The starting design was a 125-residue nanobody set against a carrier domain-containing protein from Lentisphaerota. Every structure and outcome described here comes from computational prediction, with nothing measured.

Target: MENPTADQVKAWLLEEISAITGTDAKLIDPSHSLSQNGISSMGFVELLIGISREFKIELLNSELSASDVASIDAFAAKIARTGS

Starting binder: QVQLVESGGGSVQAGGSLRLSCAASGNTSIIDVYGWFRQGPGKEREGVASIITSNGFAYYTDSVKGRFTISQDNAKNTIYLQMNSLKPEDTAMYFCAGLDLSGYLSSSGGYIAYWGRGTQVTVSS

Structure prediction before any mutation:
């Protein structure tokens, strides 16, 4: 997906987090952090791989901060900014 | 090939601290992420902390956030896990892992994991 919006990225993240954690996507709270929504350190690596494949974005080579993963909303915005 | 050797495990009382070390050797330049994993009695192995080698970004599972710190010393090829405010639920075998993600990133599908033997951490109440 080229030039995704933050809302498009968020929708994709909710489905991926649902698959990783087994939680219904509608029950995932996008205002909470990745870790608060049950993403382990290995789950985070799985997200990085999925983001690279879906959006062609290499977060391994970007600047990441704690604020970028402080909520799913923040992470979606970071990904959308890095993709544009 | 990459070899990983953990050290620093032991027994401590709740509230105590331990520092684990993971000495990496061999072709370490292929490793994209170092991680610490743990497996408690009757539980599945879980990832607790990871660090991206290229940018130093650290990620933590929620149960250890604020108490554990992962770090790397590239000059020594050593990864550390500083564990503070230890709880009995932190009791587990702790494993260091190095992940080569080049297969996933290049569309060949799959990553390669290199594992250490583990070091036991026991936290008594």
């Amino acid at each position: 997906m080229e030039n995704p919006t933050a809302d498009q990225v968020k929708a994709w993240l909710l489905e991926e987090i649902s698959a990783i954690t087994g939680t219904d996507a509608k029950l995932i709270d996008p205002s909470h952090s990745l870790s608060q929504n049950g993403i382990s350190s290995m789950g985070f690596v799985e997200l990085l791989i999925g983001i690279s494949r879906e959006f062609k974005i290499e977060l391994l080579n970007s600047e990441l901060s704690a604020s970028d993963v402080a909520s799913i909303d923040a992470f979606a915005a970071k990904i959308a900014r890095t993709g544009s | 090939q990459v070899q990983l050797v953990e050290s620093g495990g032991g027994s401590v009382q709740a509230g105590g601290s331990l520092r684990l070390s993971c000495a990496a050797s061999g072709n370490t330049s292929i490793i994209d992420v170092y991680g610490w994993f743990r497996q408690g009695p009757g539980k599945e192995r879980e990832g607790v902390a990871s660090i991206i080698t290229s940018n130093g970004f650290a990620y933590y599972t929620d149960s250890v956030k604020g108490r554990f710190t992962i770090s790397q010393d590239n000059a020594k090829n050593t990864i550390y896990l500083q564990m503070n405010s230890l709880k009995p639920e932190d009791t587990a075998m702790y494993f260091c892992a190095g992940l080569d993600l080049s297969g996933y990133l290049s569309s060949s599908g799959g990553y390669i994991a290199y594992w250490g033997r583990g070091t036991q951490v026991t936290v008594s109440s």

Residues are numbered sequentially along each chain, without an antibody numbering scheme. The nanobody sat across a target helix running from Ser41 to Arg53 and the loops on either side. Its framework met the start of that helix, with backbone hydrogen bonds to the target's Ser41 and the binder's Phe37 against the target's Met42. CDR2 reached the target's Phe44 and the flanking loops, while CDR3 lay along the target's Met42, Val45, Ile49 and Arg53.

Each variant made one swap in the parent sequence, meaning the best design up to that point, and was compared with it.

## Variant 1: L99I

The binder's Leu99, in CDR3, packed against the target's Met42 and Val45. The L99I variant was predicted to lose affinity and was set aside. Isoleucine still touched Met42 but no longer Val45. It is the same size as leucine but branches closer to the backbone, which probably made it a poorer shape for bridging the two.

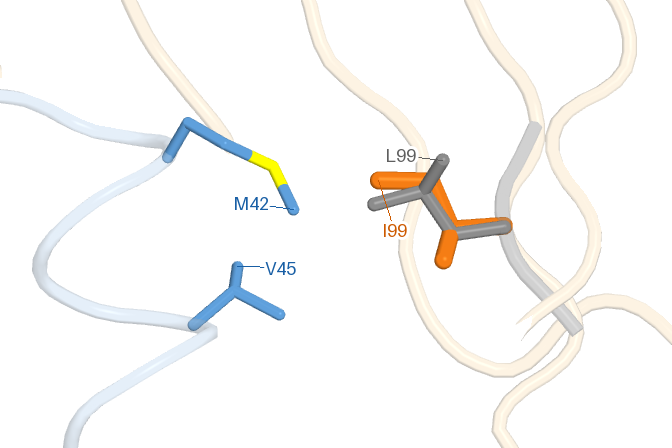
L99I beside the target's Met42 and Val45, with the old side chain in gray, the new one in orange and target residues in blue. Dashes in these pictures mark polar contacts in a single prediction; only those that persist from model to model count as bonds in the text.

## Variant 2: Y59D

The binder's Tyr59, in CDR2, lay against the target's Leu34, Ser35, Ile39, Ser40, Ser41 and Phe44, and hydrogen-bonded to the backbone of Ser35 and Ile39. Under Y59D, the modelled interface became much weaker, so tyrosine stayed. The variant could not be placed reliably on the target. A short, charged aspartate would probably neither fill this partly greasy pocket nor reach those backbone groups.

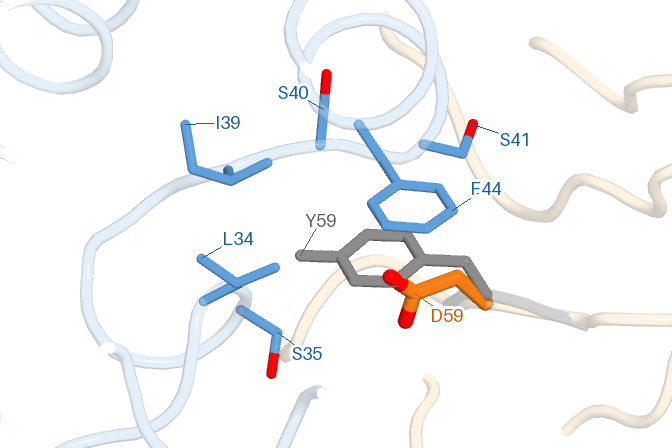
Y59D, overlaid on the parent's pose, among the target's Leu34, Ser35, Ile39 and Phe44.

## Variant 3: L101Y

In CDR3, the binder's Leu101 rested on the target's Val45. L101Y was predicted to be strongly unfavorable for binding and was dropped. The tyrosine lay against the target's Ile49 and Leu60 instead, and the pose shifted. The binder's Asp62, Leu99 and Tyr104 lost their packing on the target's Gln36, Met42 and Ile49, respectively. The ring was probably too bulky for the space leucine had occupied.

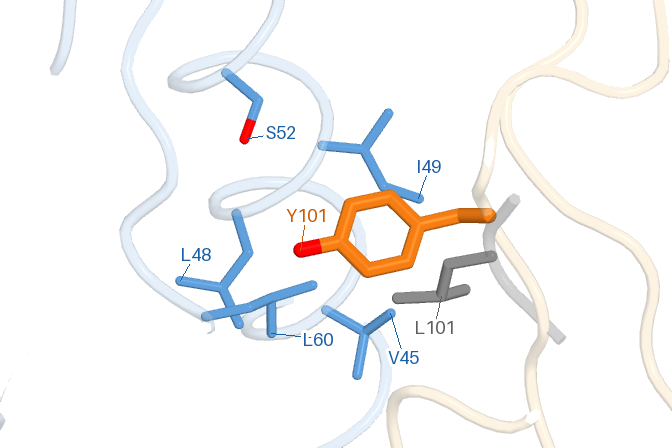
L101Y with the target's Val45, Ile49 and Leu60.

## Variant 4: S50F

The binder's Ser50, in CDR2, only grazed the target's Ser41 and Phe44. Against this target, S50F was computed to be unfavorable, and serine was retained. The nanobody took a different pose, with the phenylalanine on the target's Ile49. A lightly touching residue can look like room to grow, but the original arrangement apparently had no space for a ring.

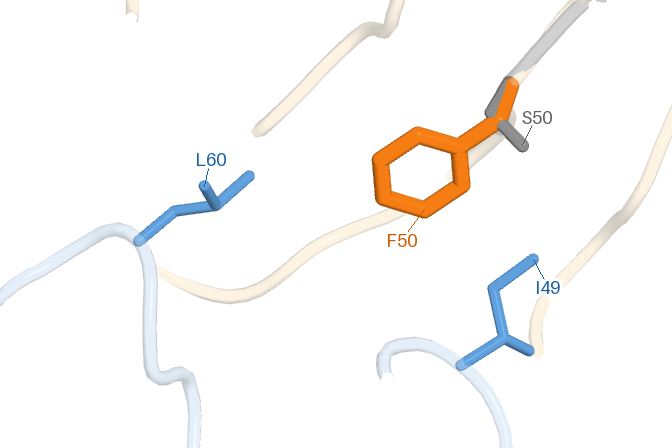
S50F near the target's Ile49 and Leu60, with the parent overlaid on the variant's pose.

## Variant 5: Y59I

This swap put isoleucine in place of the binder's Tyr59, which sat between the target's Phe44 and the loop holding Ser35 and Ile39. The Y59I mutant was expected to bind far less avidly than the parent sequence and was discarded. No dependable pose emerged. Hydrophobicity alone seemed insufficient, as isoleucine lacks tyrosine's length, flat ring and hydroxyl.

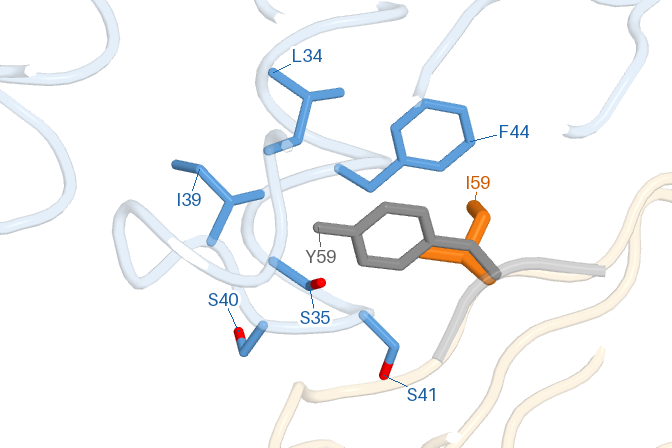
Y59I, overlaid on the parent's pose, among the target's Ser35, Ile39 and Phe44.

## Variant 6: Y104F

The binder's Tyr104, in CDR3, packed on the target's Ile49 and Arg53, and its backbone hydrogen-bonded to Arg53. The Y104F variant was predicted to lose a great deal of affinity, leaving the parent unchanged. Its position on the target was uncertain. The contacts do not explain this, since phenylalanine could in principle have made them all.

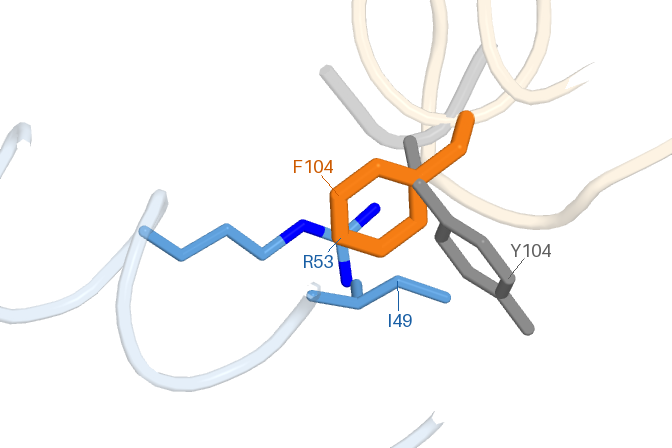
Y104F, overlaid on the parent's pose, beside the target's Ile49 and Arg53.

## Variant 7: N55S

The binder's Asn55, in CDR2, hydrogen-bonded to the backbone of the target's Leu60 and Ser62. Under N55S, the modelled interface became stronger, and this variant became the parent sequence. Serine gave up those bonds and merely brushed Ser62, while the binder's Thr61 gained packing on the target's Ser40. The smaller residue may have let the nanobody settle more comfortably. Exposed hydrogen bonds compete with water and can be worth less than they appear.

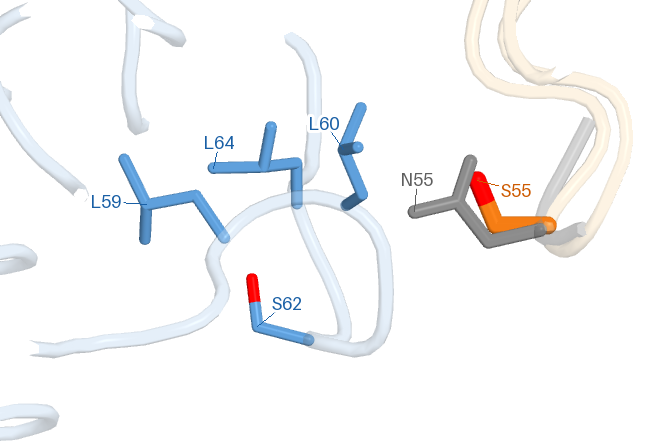
N55S beside the target's Leu60, Ser62 and Leu64.

## Variant 8: G110R

The binder's Gly110, in CDR3, had no consistent contact with the target. G110R was predicted to be favorable for binding and was carried forward alongside N55S. Arginine made no lasting contact either, so the contacts leave the gain unexplained. Replacing a flexible glycine may have restrained the loop, though that is conjecture.

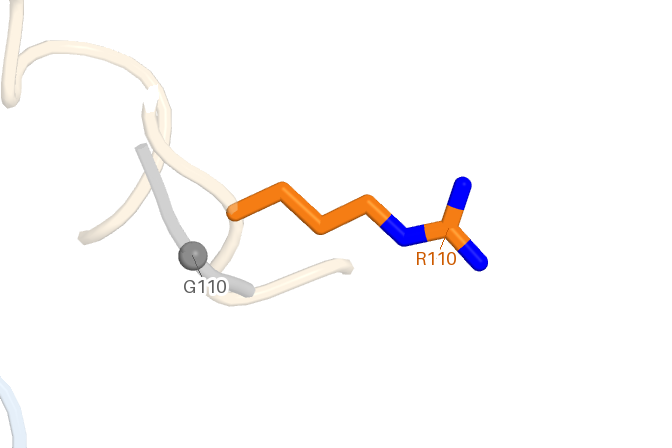
G110R, with no target residue near enough to be drawn.

## Variant 9: F57L

In CDR2, the binder's Phe57 packed against the target's Phe44, Leu64, Ser65 and Val69. For this target, F57L was computed to be strongly unfavorable, and it was not kept. Leucine held on to Leu64 and Ser65 and picked up Ala66, but lost Phe44 and Val69. The larger aromatic ring was probably needed to reach that hydrophobic pair.

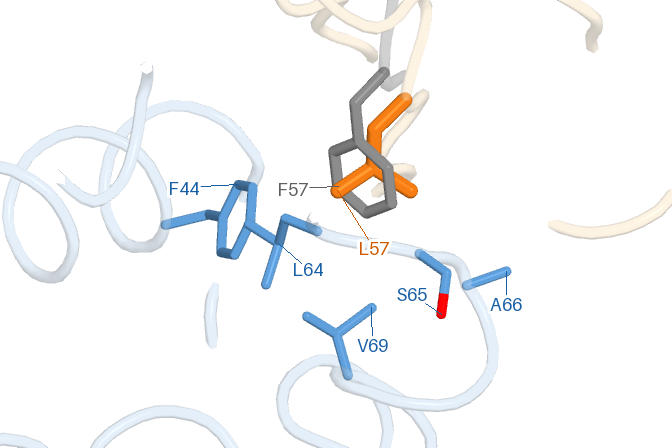
F57L among the target's Phe44, Leu64, Ser65, Ala66 and Val69.

## Variant 10: Y59L

Here leucine replaced the binder's Tyr59, which still packed on the target's Phe44 and bonded to the backbone of Ser35 and Ile39. The Y59L mutant was expected to bind far less avidly than the parent sequence, so tyrosine remained. Leucine touched only Phe44. The binder's Ile52, Thr61 and Leu99 also lost their packing on the target's Leu60, Ser40 and Val45, respectively, suggesting that the tyrosine helped seat the whole nanobody.

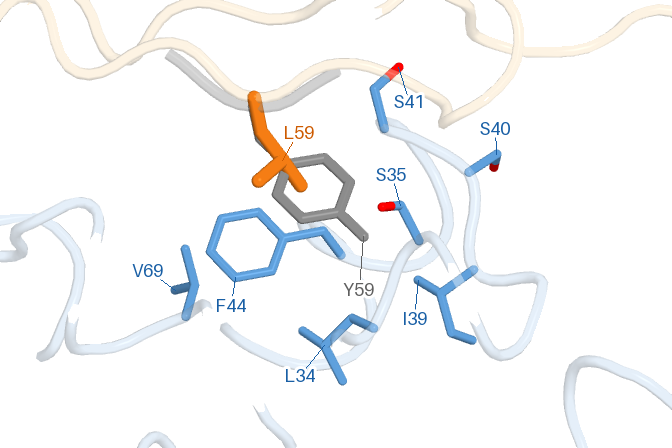
Y59L among the target's Leu34, Ser35, Ile39, Phe44 and Val69.

## Variant 11: Y104F

Y104F was tried again, now in a parent carrying N55S and G110R, where the binder's Tyr104 packed on the target's Ile49 and Ser52. The variant was predicted to lose affinity, less severely than before, and was passed over. Phenylalanine kept Ile49 but lost Ser52. A ring with no polar tip may have been a poor match for this partly polar end of the helix.

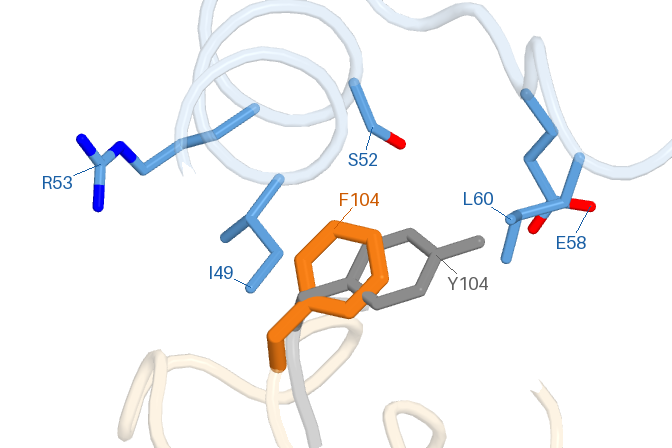
Y104F with the target's Ile49, Ser52 and Arg53.

## Variant 12: S107R

The binder's Ser107, in CDR3, made no persistent contact with the target. Under S107R, the modelled interface became neither stronger nor weaker, and the parent sequence stood. Arginine found no regular partner either, and probably pointed into solvent.

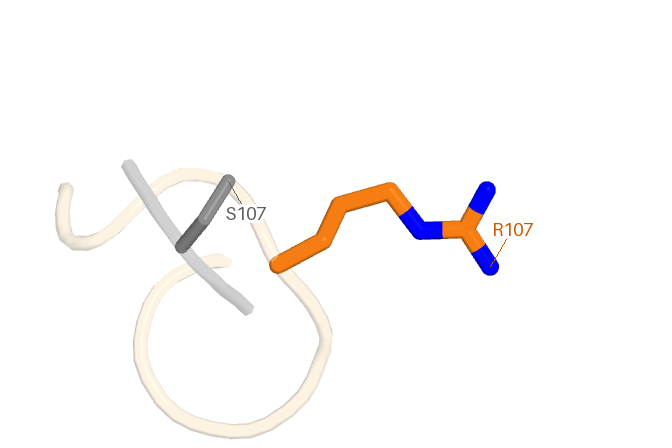
S107R, with the parent overlaid on the variant's pose and no target residue near enough to be drawn.

## Variant 13: Y104A

This swap trimmed the binder's Tyr104, still against the target's Ile49 and Ser52, to a methyl group. Y104A was predicted to be favorable for binding and joined the parent sequence. Alanine kept the Ile49 contact, and its backbone hydrogen-bonded to the target's Arg53. The binder's Leu105 gained packing on Ile49 as its Tyr111 lost it, and its Tyr59 now reached the target's Val69.

Removing the ring probably let CDR3 fit the helix more closely. The phenylalanine results had therefore not shown that tyrosine was required: they had kept the bulk and removed only the hydroxyl.

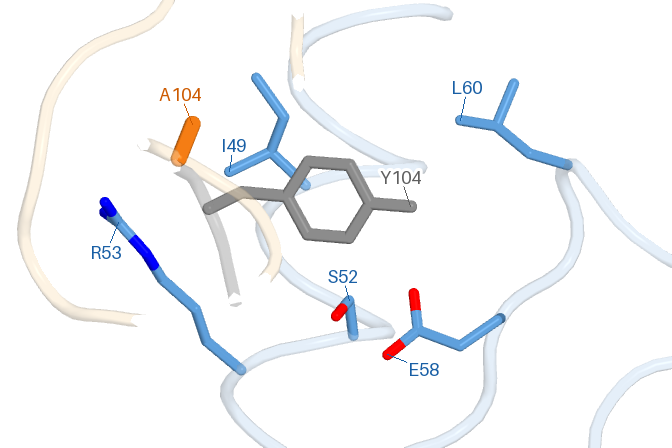
Y104A with the target's Ile49, Ser52 and Arg53.

## Variant 14: Y59R

The binder's Tyr59 now touched the target's Val69 as well as Phe44 and the loop around Ser35 and Ile39. Against this target, Y59R was computed to be strongly unfavorable, and it went no further. The complex had no trustworthy pose. Arginine has length and can donate hydrogen bonds, but its charge and flexibility probably suited this pocket poorly.

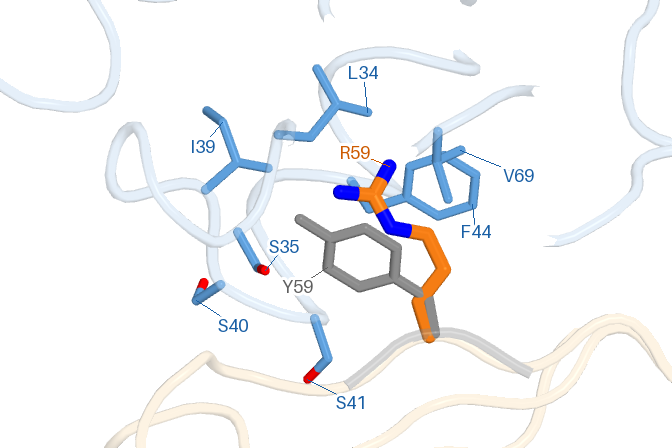
Y59R, overlaid on the parent's pose, among the target's Ser35, Ile39, Phe44 and Val69.

## Variant 15: S108R

The binder's Ser108, in CDR3, made only glancing contact with the target's Arg53. The S108R mutant was expected to bind about as well as the parent sequence and was not adopted. The new arginine likewise just skimmed Arg53, so the two positive charges could probably stay apart.

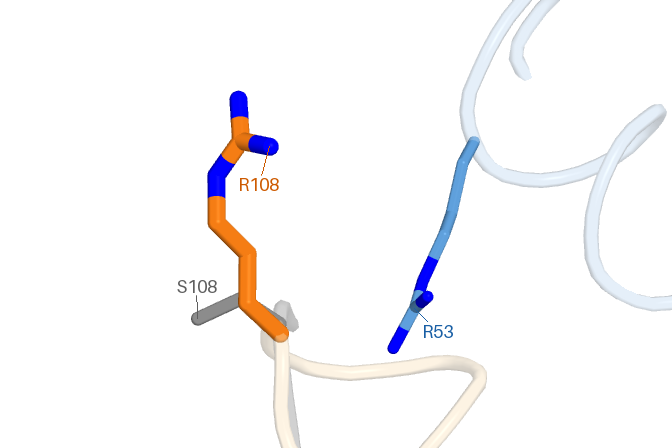
S108R near the target's Arg53.

## Variant 16: S54G

In CDR2, the binder's Ser54 hydrogen-bonded to the backbone of the target's Leu60. The S54G variant was predicted to keep its affinity, and serine stayed in the parent. Glycine had no consistent contact with the target, which suggests that the bond had contributed little.

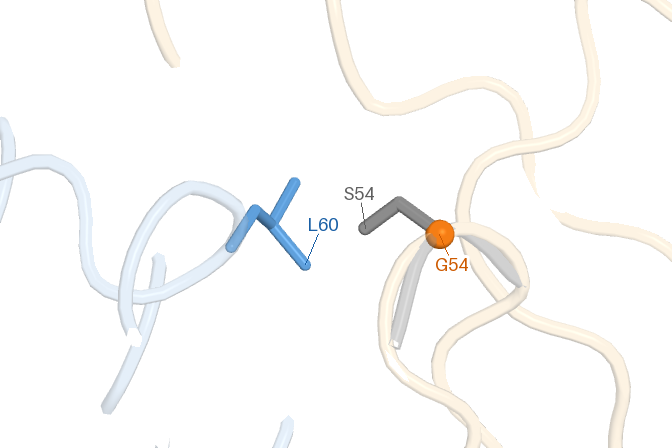
S54G near the target's Leu60.

## Variant 17: S54K

Lysine was next to replace the binder's Ser54, with its bond to the target's Leu60 backbone. Under S54K, the modelled interface was about as strong as before, so the parent was retained. Lysine hydrogen-bonded to the target's Asn61 instead, apparently trading one dispensable bond for another.

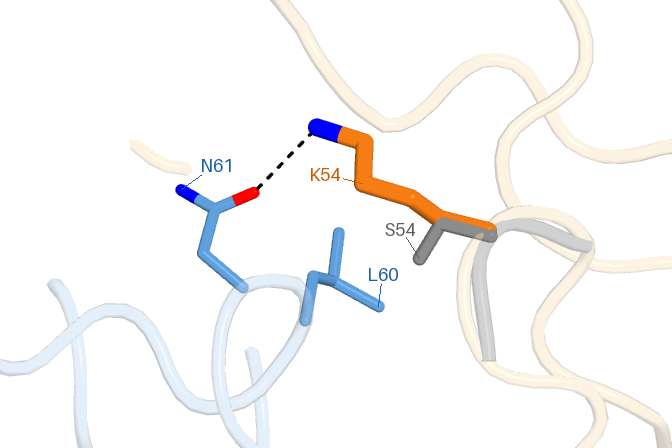
S54K with the target's Leu60 and Asn61.

## Variant 18: S108G

This swap removed the side chain of the binder's Ser108, at the fringe of the target's Arg53. S108G was predicted to be neutral for binding and was left out. The glycine backbone hydrogen-bonded to Arg53 without evident benefit, probably because the site was exposed.

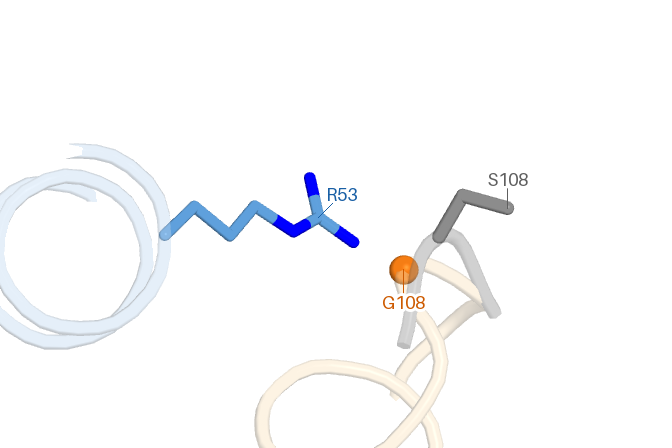
S108G beside the target's Arg53.

## What the target wants

The best design carried N55S, G110R and Y104A. It had a confidently modelled interface and was predicted to bind far better than the start.

Final binder: QVQLVESGGGSVQAGGSLRLSCAASGNTSIIDVYGWFRQGPGKEREGVASIITSSGFAYYTDSVKGRFTISQDNAKNTIYLQMNSLKPEDTAMYFCAGLDLSGALSSSGRYIAYWGRGTQVTVSS

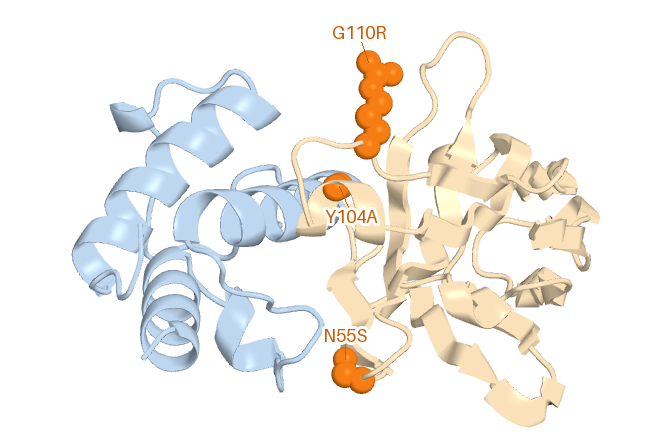
The final complex, with the target in pale blue, the binder in pale orange and the side chains changed from the start as orange spheres.

The predictions favored two aromatic anchors in the binder's CDR2. Position 59 called for tyrosine, to pack on the target's Phe44 and bond to the backbone of Ser35 and Ile39; charged and aliphatic replacements all fared much worse. Position 57 preferred phenylalanine to leucine for reaching the target's Phe44 and Val69. In CDR3, leucines at 99 and 101 suited the target's patch of Met42, Val45 and Leu60. The framework's contacts with the target's Ser35, Ser41 and Met42 were still present in the final design, though no swap tested them directly.

Around this core, the predictions favored small binder residues: serine at 50 and 55, and alanine at 104. Arginine at 110 helped for reasons the contacts did not reveal, while positions 54, 107 and 108 tolerated the swaps tried. The predictions argued against shrinking the anchors, branching position 99 closer to the backbone, putting rings at 50, 101 or 104, and counting on hydrogen bonds at the rim to add affinity.